# Swapping nanobody side chains against a RelE/ParE family toxin

The surface this nanobody covers is built from helices and a short stretch of strand, with greasy side chains lying among charged ones. It belongs to a RelE/ParE family toxin from a type II toxin-antitoxin system of Luteolibacter.

Target: MGRGDADAGPMMQMLLHEGAIRDIRDIVEQLSEDSAKAVEQFYHQLDAAAEFVVRHPEVGHPSGRFRRWNFKKFPYHLLYEVFSGSGELWIMVVRHDRRRPSYGMKRRPPDPWLL

Starting nanobody: EVQLVESGGGLVQPGGSLRLSCVGSGRNVVIKSIGWYRQAPGQEPEFLARIRGSGETNYADSVKGRFTISRDLAKSTVYLQMDYLKPEDTAVYYCNAEILFSSNDAWGQGTQVTVSS

Predicted structure:
């Protein structure tokens, strides 16, 4: 019997900024020109990184108003922002490690007035 | 939040062809792959074909050589071209989406394909 987690600790709701969605699609498109294996590795590393920061939101290194978490053995990282009051974690940017540091740094979560 | 809509099913004679379409929509999601399954009454769903974000495809042995999966990224549409149809291909056909960061796939409502004389 799988044990229901009696800790019932707060689970952060993970959300993707529209820009991060575009980042992911662009990266997949570019990597697919290189190899199918690179795309699979990217998805695997993205899943692993996102799962880890959702479970451990404080582990990312400060990077402006965001936190940065590097993929393991793959030259990409994600930038995320945590909103503890609402229990939300927003993945704001996914970019190559060599991308300019300013890329995506002006992104903000959607305006709640437009929701 | 992800919606998949199948179309293109119908009645066809043995040896005929049909092209199924799967149109996907959803905000704030990334679809990693789209696949096709079918289910005849009283049977378990059967995997047929899948196309991944890389463009890589894979097929079940039962349909390899007769079915072709393809995509049109501009229209957010995945196709299943079905050739040399047999009565045994009669089933409800479903498209399925593997979604980034979700343990649950999205499923369409299905489209009926009937192959009969």
């Amino acid at each position: 019997m799988g044990r229901g987690d009696a800790d019932a600790g707060p689970m952060m709701q993970m959300l993707l900024h529209e820009g991060a969605i575009r980042d992911i699609r662009d990266i997949v498109e570019q990597l697919s020109e290189d190899s199918a294996k690179a795309v699979e590795q990217f998805y695997h590393q993205l899943d692993a990184a996102a799962e880890f920061v959702v479970r451990h939101p404080e582990v990312g290194h400060p990077s402006g108003r965001f936190r940065r978490w590097n993929f393991k053995k793959f030259p990409y990282h994600l930038l995320y922002e945590v909103f503890s009051g609402s229990g939300e974690l927003w993945i704001m940017v996914v970019r190559h490690d060599r991308r300019r540091p300013s890329y995506g740094m002006k992104r903000r979560p959607p305006d709640p007035w437009l929701l | 939040e992800v919606q998949l809509v199948e179309s293109g099913g119908g009645l066809v004679q043995p040896g005929g062809s049909l092209r199924l379409s799967c149109v996907g929509s959803g905000r704030n999601v990334v679809i990693k792959s789209i696949g096709w399954y079918r289910q005849a009454p009283g049977q378990e769903p059967e995997f047929l074909a899948r196309i991944r974000g890389s463009g890589e495809t894979n097929y079940a042995d039962s349909v390899k050589g007769r079915f072709t999966i393809s995509r049109d990224l501009a229209k957010s549409t995945v196709y299943l071209q079905m050739d040399y149809l047999k009565p045994e291909d009669t089933a409800v056909y479903y498209c399925n989406a593997e979604i980034l960061f979700s343990s649950n796939d999205a499923w369409g409502q299905g489209t009926q394909v009937t192959v009969s004389s």

Every structure and outcome here came from a computer prediction, and none was measured in a lab. All swaps were in the binder, whose residues are numbered straight along the chain rather than by an antibody scheme.

## Trial 1: Lys32 to His and Arg52 to Lys

With Lys32 to His and Arg52 to Lys in place, predicted binding fell. Lys32 in CDR1 had rested against the target's Tyr43, while Arg52 in CDR2 only grazed its Glu40. The variant had no reliable pose. Histidine may lack the reach to lie along the tyrosine ring, but either swap could have been responsible, and both were dropped.

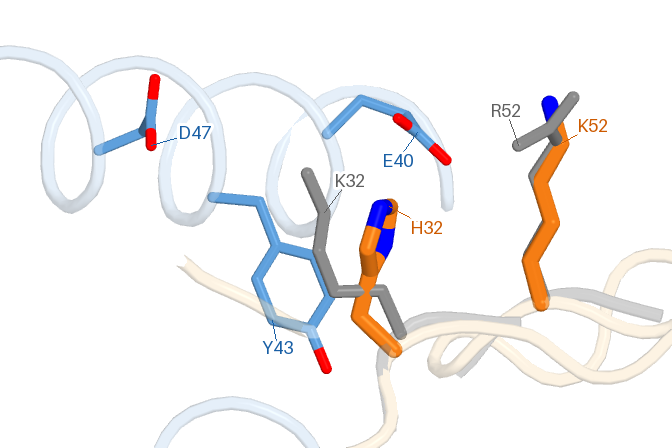
Lys32 to His and Arg52 to Lys near the target's Glu40, Tyr43 and Asp47, with old side chains in gray, new ones in orange and target residues in blue. Here and below, any dashes link polar atoms that lie close in one sampled model; the text counts only contacts that most of the models share.

## Trial 2: Ile31 to Pro

Judged against the best design so far, Ile31 to Pro made no real difference to predicted binding. Both residues at this CDR1 position just brushed the target's Tyr43. Elsewhere, the binder's Ser54 lost contact with the target's Ala36, at no evident cost. The starting design stayed.

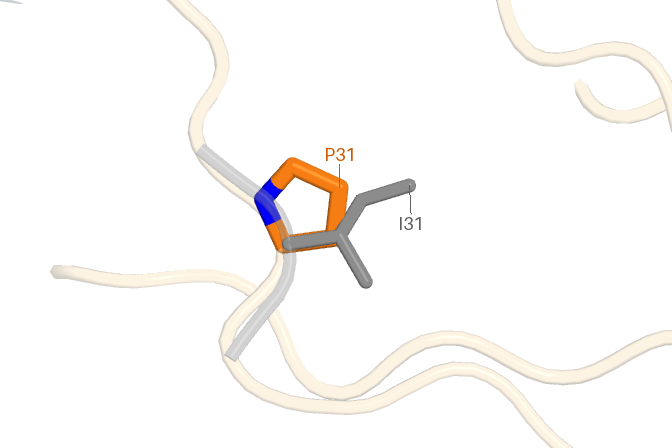
Ile31 to Pro, with no target residue close enough to draw.

## Trial 3: Asn28 to Trp and Arg52 to Leu

Asn28 to Trp in CDR1, paired with Arg52 to Leu in CDR2, weakened modelled binding. Asn28 had lightly touched the target's Leu16, Glu18 and Ile21, and afterward the binder could not be placed with confidence. A bulky indole may have crowded that spot, though the loss of Arg52's charge near the target's Glu40 could also have mattered. Neither swap was kept.

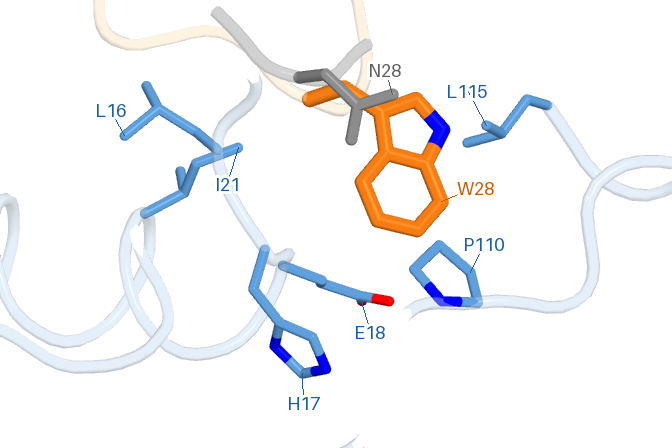
Asn28 to Trp among target residues including Leu16, Glu18 and Ile21.

## Trial 4: Leu100 to Lys

With Leu100 to Lys in place, computed binding dropped. This CDR3 leucine had nestled against the target's Leu46, and the lysine variant found no dependable pose. Burying a charge against a greasy side chain is costly, which may explain the result. Leucine stayed.

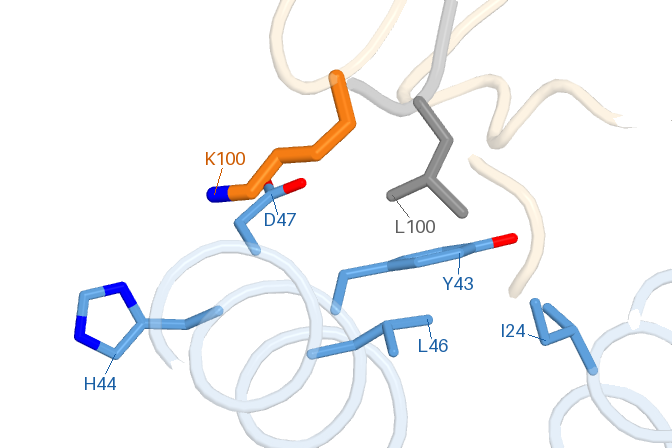
Leu100 to Lys, laid onto the earlier design's pose, near the target's Ile24, Tyr43 and Leu46.

## Trial 5: Ile31 to Val

Compared with the best design so far, Ile31 to Val left predicted binding about level. Valine is one carbon smaller, and it skimmed the target's Tyr43 just as isoleucine had. That carbon apparently did little at the interface, and the swap was not adopted.

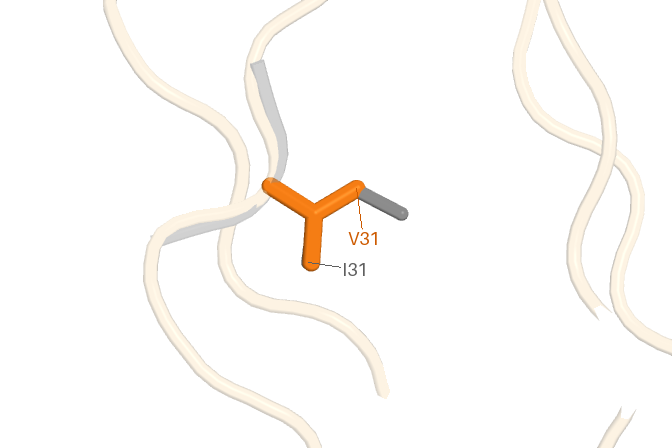
Ile31 to Val, with no target residue within drawing range.

## Trial 6: Val29 to Phe and Arg52 to Tyr

The CDR1 swap Val29 to Phe, together with Arg52 to Tyr in CDR2, left expected binding much as it was. Val29 had grazed the target's Ile21 and Arg25, whereas Phe29 made a backbone hydrogen bond to Arg25. Tyr52 had no lasting target contact, and the binder's Phe101 slipped away from the target's Ile91. Gains and losses may have cancelled, but arginine at 52 was evidently dispensable in this pairing. The starting design remained the best so far.

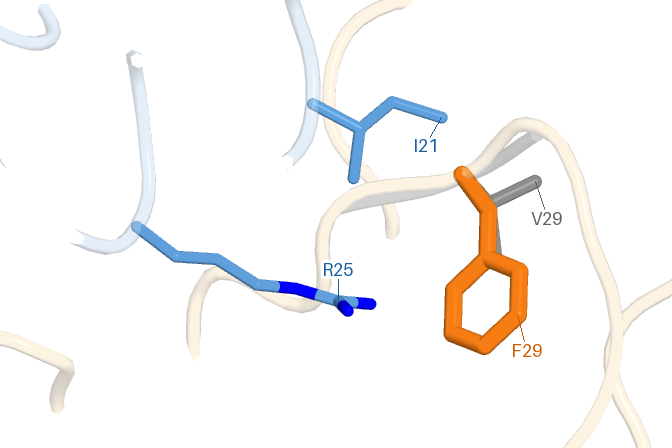
Val29 to Phe beside the target's Ile21 and Arg25.

## Trial 7: Leu100 to Ile

With Leu100 to Ile in place, predicted binding declined. Leucine's fit against the target's Leu46 gave way to an uncertain pose. Isoleucine is just as large and greasy but branches closer to the backbone, so shape seemed to matter here as well as hydrophobicity. The swap was discarded.

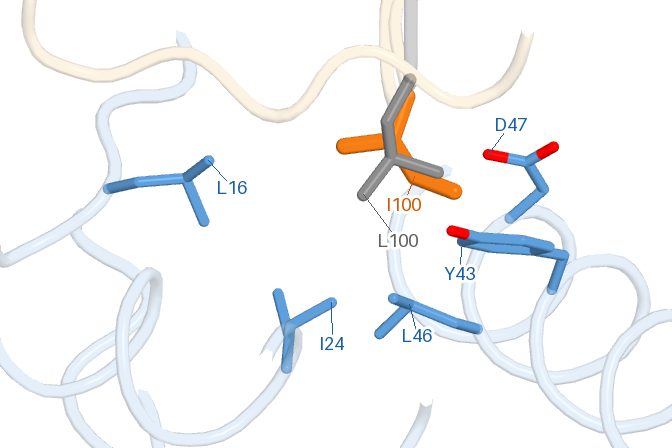
Leu100 to Ile near the target's Leu16, Ile24, Tyr43 and Leu46.

## Trial 8: Arg52 to Asn and Phe101 to Ala

Against the best design so far, Arg52 to Asn with Phe101 to Ala gave poorer modelled binding. Phe101 in CDR3 had sat among the target's Met14, Leu16, Leu46, Asp47, Ala50 and Ile91, a mostly hydrophobic pocket that alanine is too small to fill. The variant had no trustworthy pose. Losing the ring seems a likelier cause than losing Arg52's faint contact with the target's Glu40, though the two were not separated. Both were dropped.

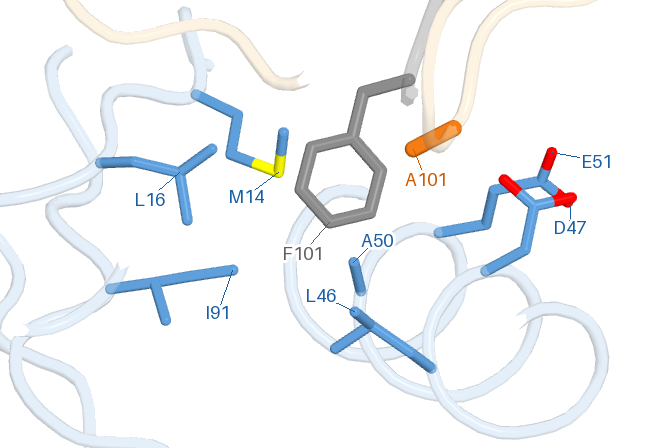
Phe101 to Ala amid target residues including Met14, Leu16, Leu46 and Ala50.

## Trial 9: Leu100 to Asn

The CDR3 swap Leu100 to Asn weakened predicted binding. Asparagine roughly shares leucine's outline but offers a polar amide to the target's Leu46, and no clear pose emerged. Taken with lysine and isoleucine, this suggested that the position needed both leucine's shape and its greasiness. Leucine stayed again.

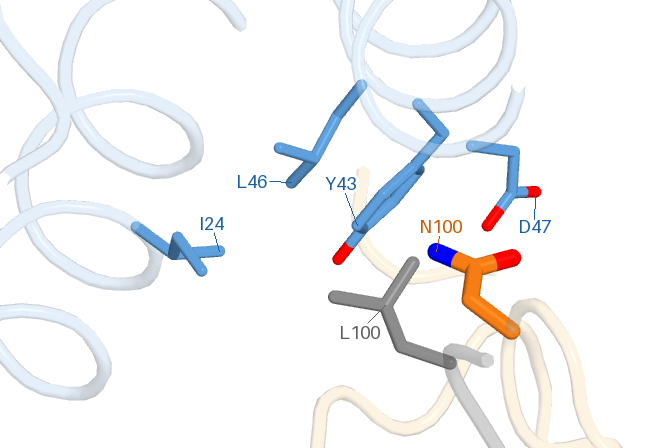
Leu100 to Asn, laid onto the earlier design's pose, near the target's Ile24, Tyr43 and Leu46.

## Trial 10: Ile34 to Thr and Ser102 to Gln

With Ile34 to Thr and Ser102 to Gln in place, predicted binding rose. Neither position, in CDR1 and CDR3 respectively, held a steady contact with the target before or after, so contacts do not explain the gain. One or both swaps may have changed how the loops sat. They were carried forward together.

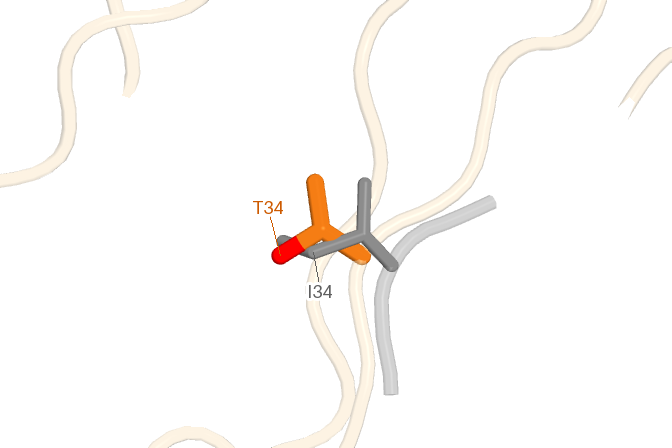
Ile34 to Thr, with no target residue near enough to show.

## Trial 11: Ile31 to Pro

Judged against the design carrying Thr34 and Gln102, Ile31 to Pro improved computed binding. Ile31 had no steady target contact in this background, and proline only brushed the target's Tyr43. Proline restricts the backbone and may have steadied a useful CDR1 shape. The same swap had been neutral in trial 2, so its value seemed to depend on the rest of the binder. Pro31 was kept.

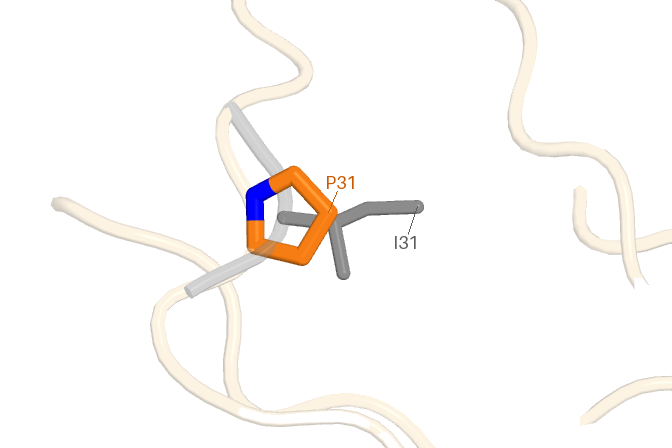
Ile31 to Pro, with no target residue close enough to appear.

## Trial 12: Phe101 to Pro

The CDR3 swap Phe101 to Pro sharply weakened predicted binding. The ring had filled the space among the target's Met14, Leu16, Leu46, Asp47 and Ala50, and without it the pose became unreliable. Proline probably left that pocket empty and may also have bent the loop. Made alone, this swap pointed directly to the importance of Phe101, which was retained.

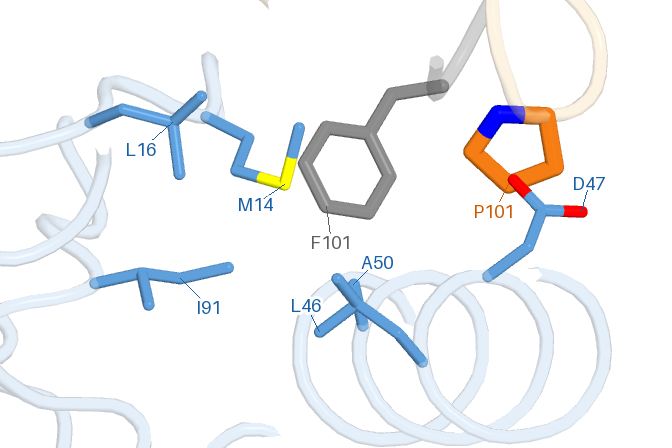
Phe101 to Pro, laid onto the earlier design's pose, near the target's Met14, Leu16, Leu46 and Ala50.

## Trial 13: Asn28 to Gln

With Asn28 to Gln in place, modelled binding stayed about level. By now Asn28 lay against the target's Leu15 and Leu16 and hydrogen bonded to the backbone of its Met14 and Leu16. Glutamine kept the packing and the bond to Leu16 but lost the bond to Met14, while the binder's Leu100 gained contact with the target's Ile24. Either amide seemed to suit the strand, and Asn28 stayed.

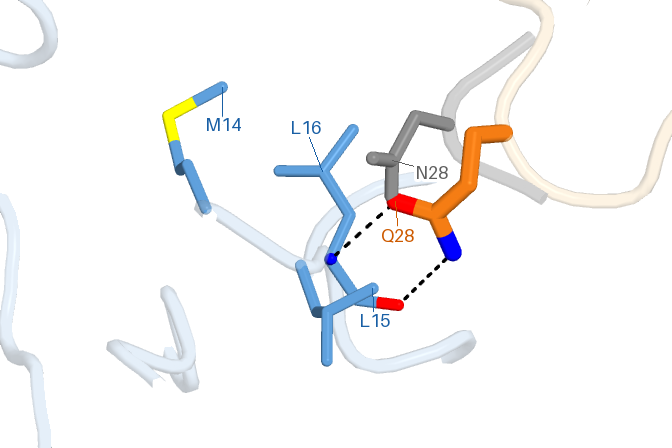
Asn28 to Gln beside the target's Met14, Leu15 and Leu16.

## Trial 14: Val29 to Leu

Compared with the best design so far, Val29 to Leu gave much stronger predicted binding. Valine had no steady target contact at this stage, and leucine just reached the target's Ile21. Meanwhile, the binder's Ser54 lost contact with the target's Ala36 and Val39. So light a new touch hardly explains so large a gain, and CDR1 or the whole binder may have settled differently. Leu29 was carried forward.

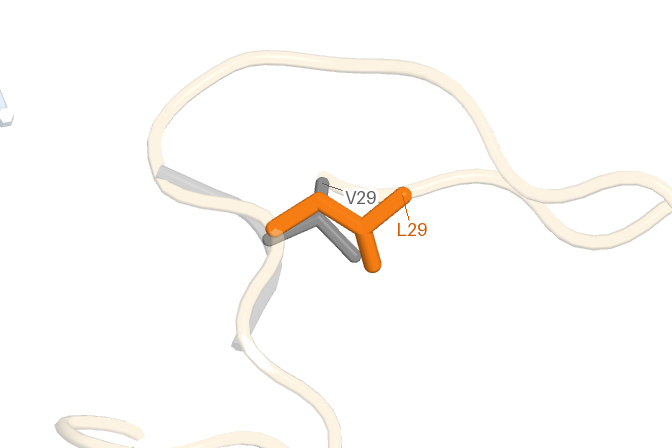
Val29 to Leu, with no target residue close enough to draw.

## Trial 15: Lys32 to Gly

The CDR1 swap Lys32 to Gly greatly weakened expected binding. Lysine had lain against the target's Tyr43, and the glycine variant had no convincing pose. Glycine removes the long side chain and loosens the backbone, and either could have hurt. The result also fit the decline in trial 1, where histidine replaced this lysine as one of two swaps. Lys32 stayed.

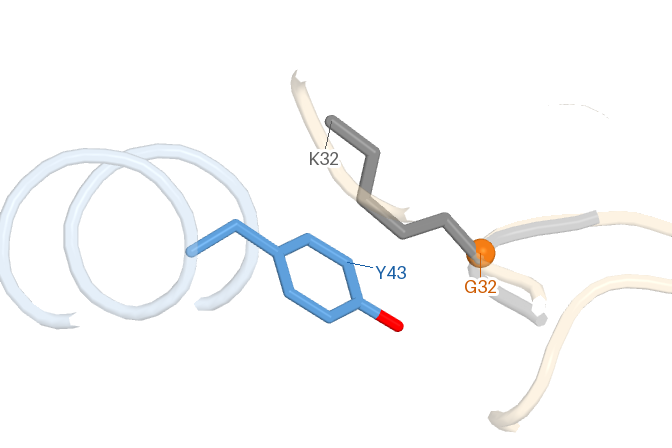
Lys32 to Gly, laid onto the earlier design's pose, beside the target's Tyr43.

## Trial 16: Arg27 to Lys and Phe101 to Trp

With Arg27 to Lys and Phe101 to Trp in place, predicted binding fell steeply. Arg27 in CDR1 had packed against the target's Leu15, which lysine only grazed. Trp101 still met the target's Met14, Leu16, Leu46 and Ala50, and it formed a hydrogen bond to Asp47.

Other contacts shifted too. The binder's Val30 moved from the target's Ile21 to Ile24, and its Leu100 lost the target's Tyr43. Its Pro31 gained a backbone hydrogen bond to Tyr43, and its Ser54 regained the target's Ala36. The larger ring may have pushed the loops out of position, but the looser contact at position 27 could also have contributed. Despite the new hydrogen bonds, neither swap was kept.

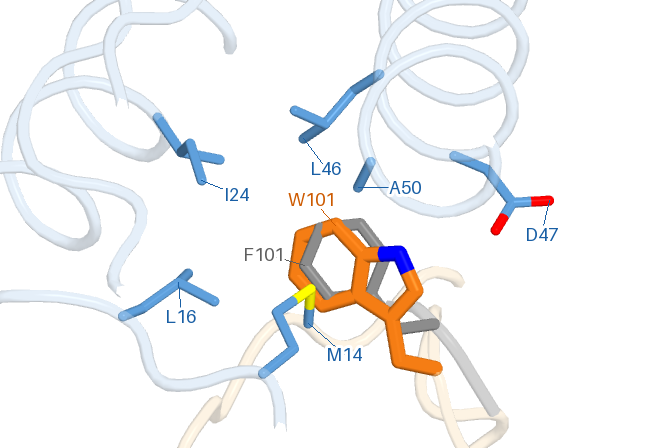
Phe101 to Trp among the target's Met14, Leu16, Ile24, Leu46, Asp47 and Ala50.

## The resulting design

The best design overall came from trial 14 and carried Val29 to Leu, Ile31 to Pro, Ile34 to Thr and Ser102 to Gln. It was predicted to bind far better than the starting nanobody, and its interface was modelled with confidence.

Final nanobody: EVQLVESGGGLVQPGGSLRLSCVGSGRNLVPKSTGWYRQAPGQEPEFLARIRGSGETNYADSVKGRFTISRDLAKSTVYLQMDYLKPEDTAVYYCNAEILFQSNDAWGQGTQVTVSS

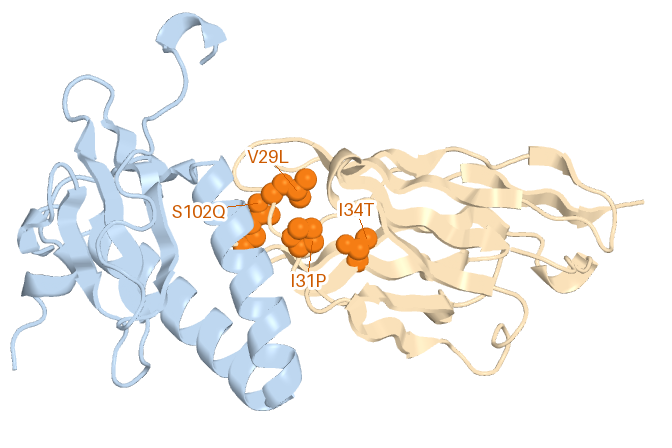
The whole final complex, with the target in pale blue, the binder in pale orange and side chains that differ from the start as orange spheres.

## What this target wants from a binder

The predictions favor a hydrophobic anchor in CDR3. Phenylalanine at binder position 101 filled the pocket formed by the target's Met14, Leu16, Leu46, Asp47 and Ala50, and leucine at 100 fitted against its Ile24, Tyr43 and Leu46.

In CDR1, they favor lysine at 32 against the target's Tyr43 and an amide at 28 that can hydrogen bond to the strand backbone. The binder's Arg27, Val30 and framework Leu73 completed the interface at the target's Leu15, Ile21 and Arg25 respectively, though none was tested alone. The predicted gains came from residues with little or no target contact, possibly through loop shape: Leu29, the Thr34 and Gln102 pair, and Pro31 once that pair was present.

The predictions argue against lysine, asparagine or even isoleucine at 100, proline at 101 and glycine at 32. Alanine or tryptophan at 101, tryptophan at 28, histidine at 32 and lysine at 27 also call for caution, although each fared poorly only alongside a second swap.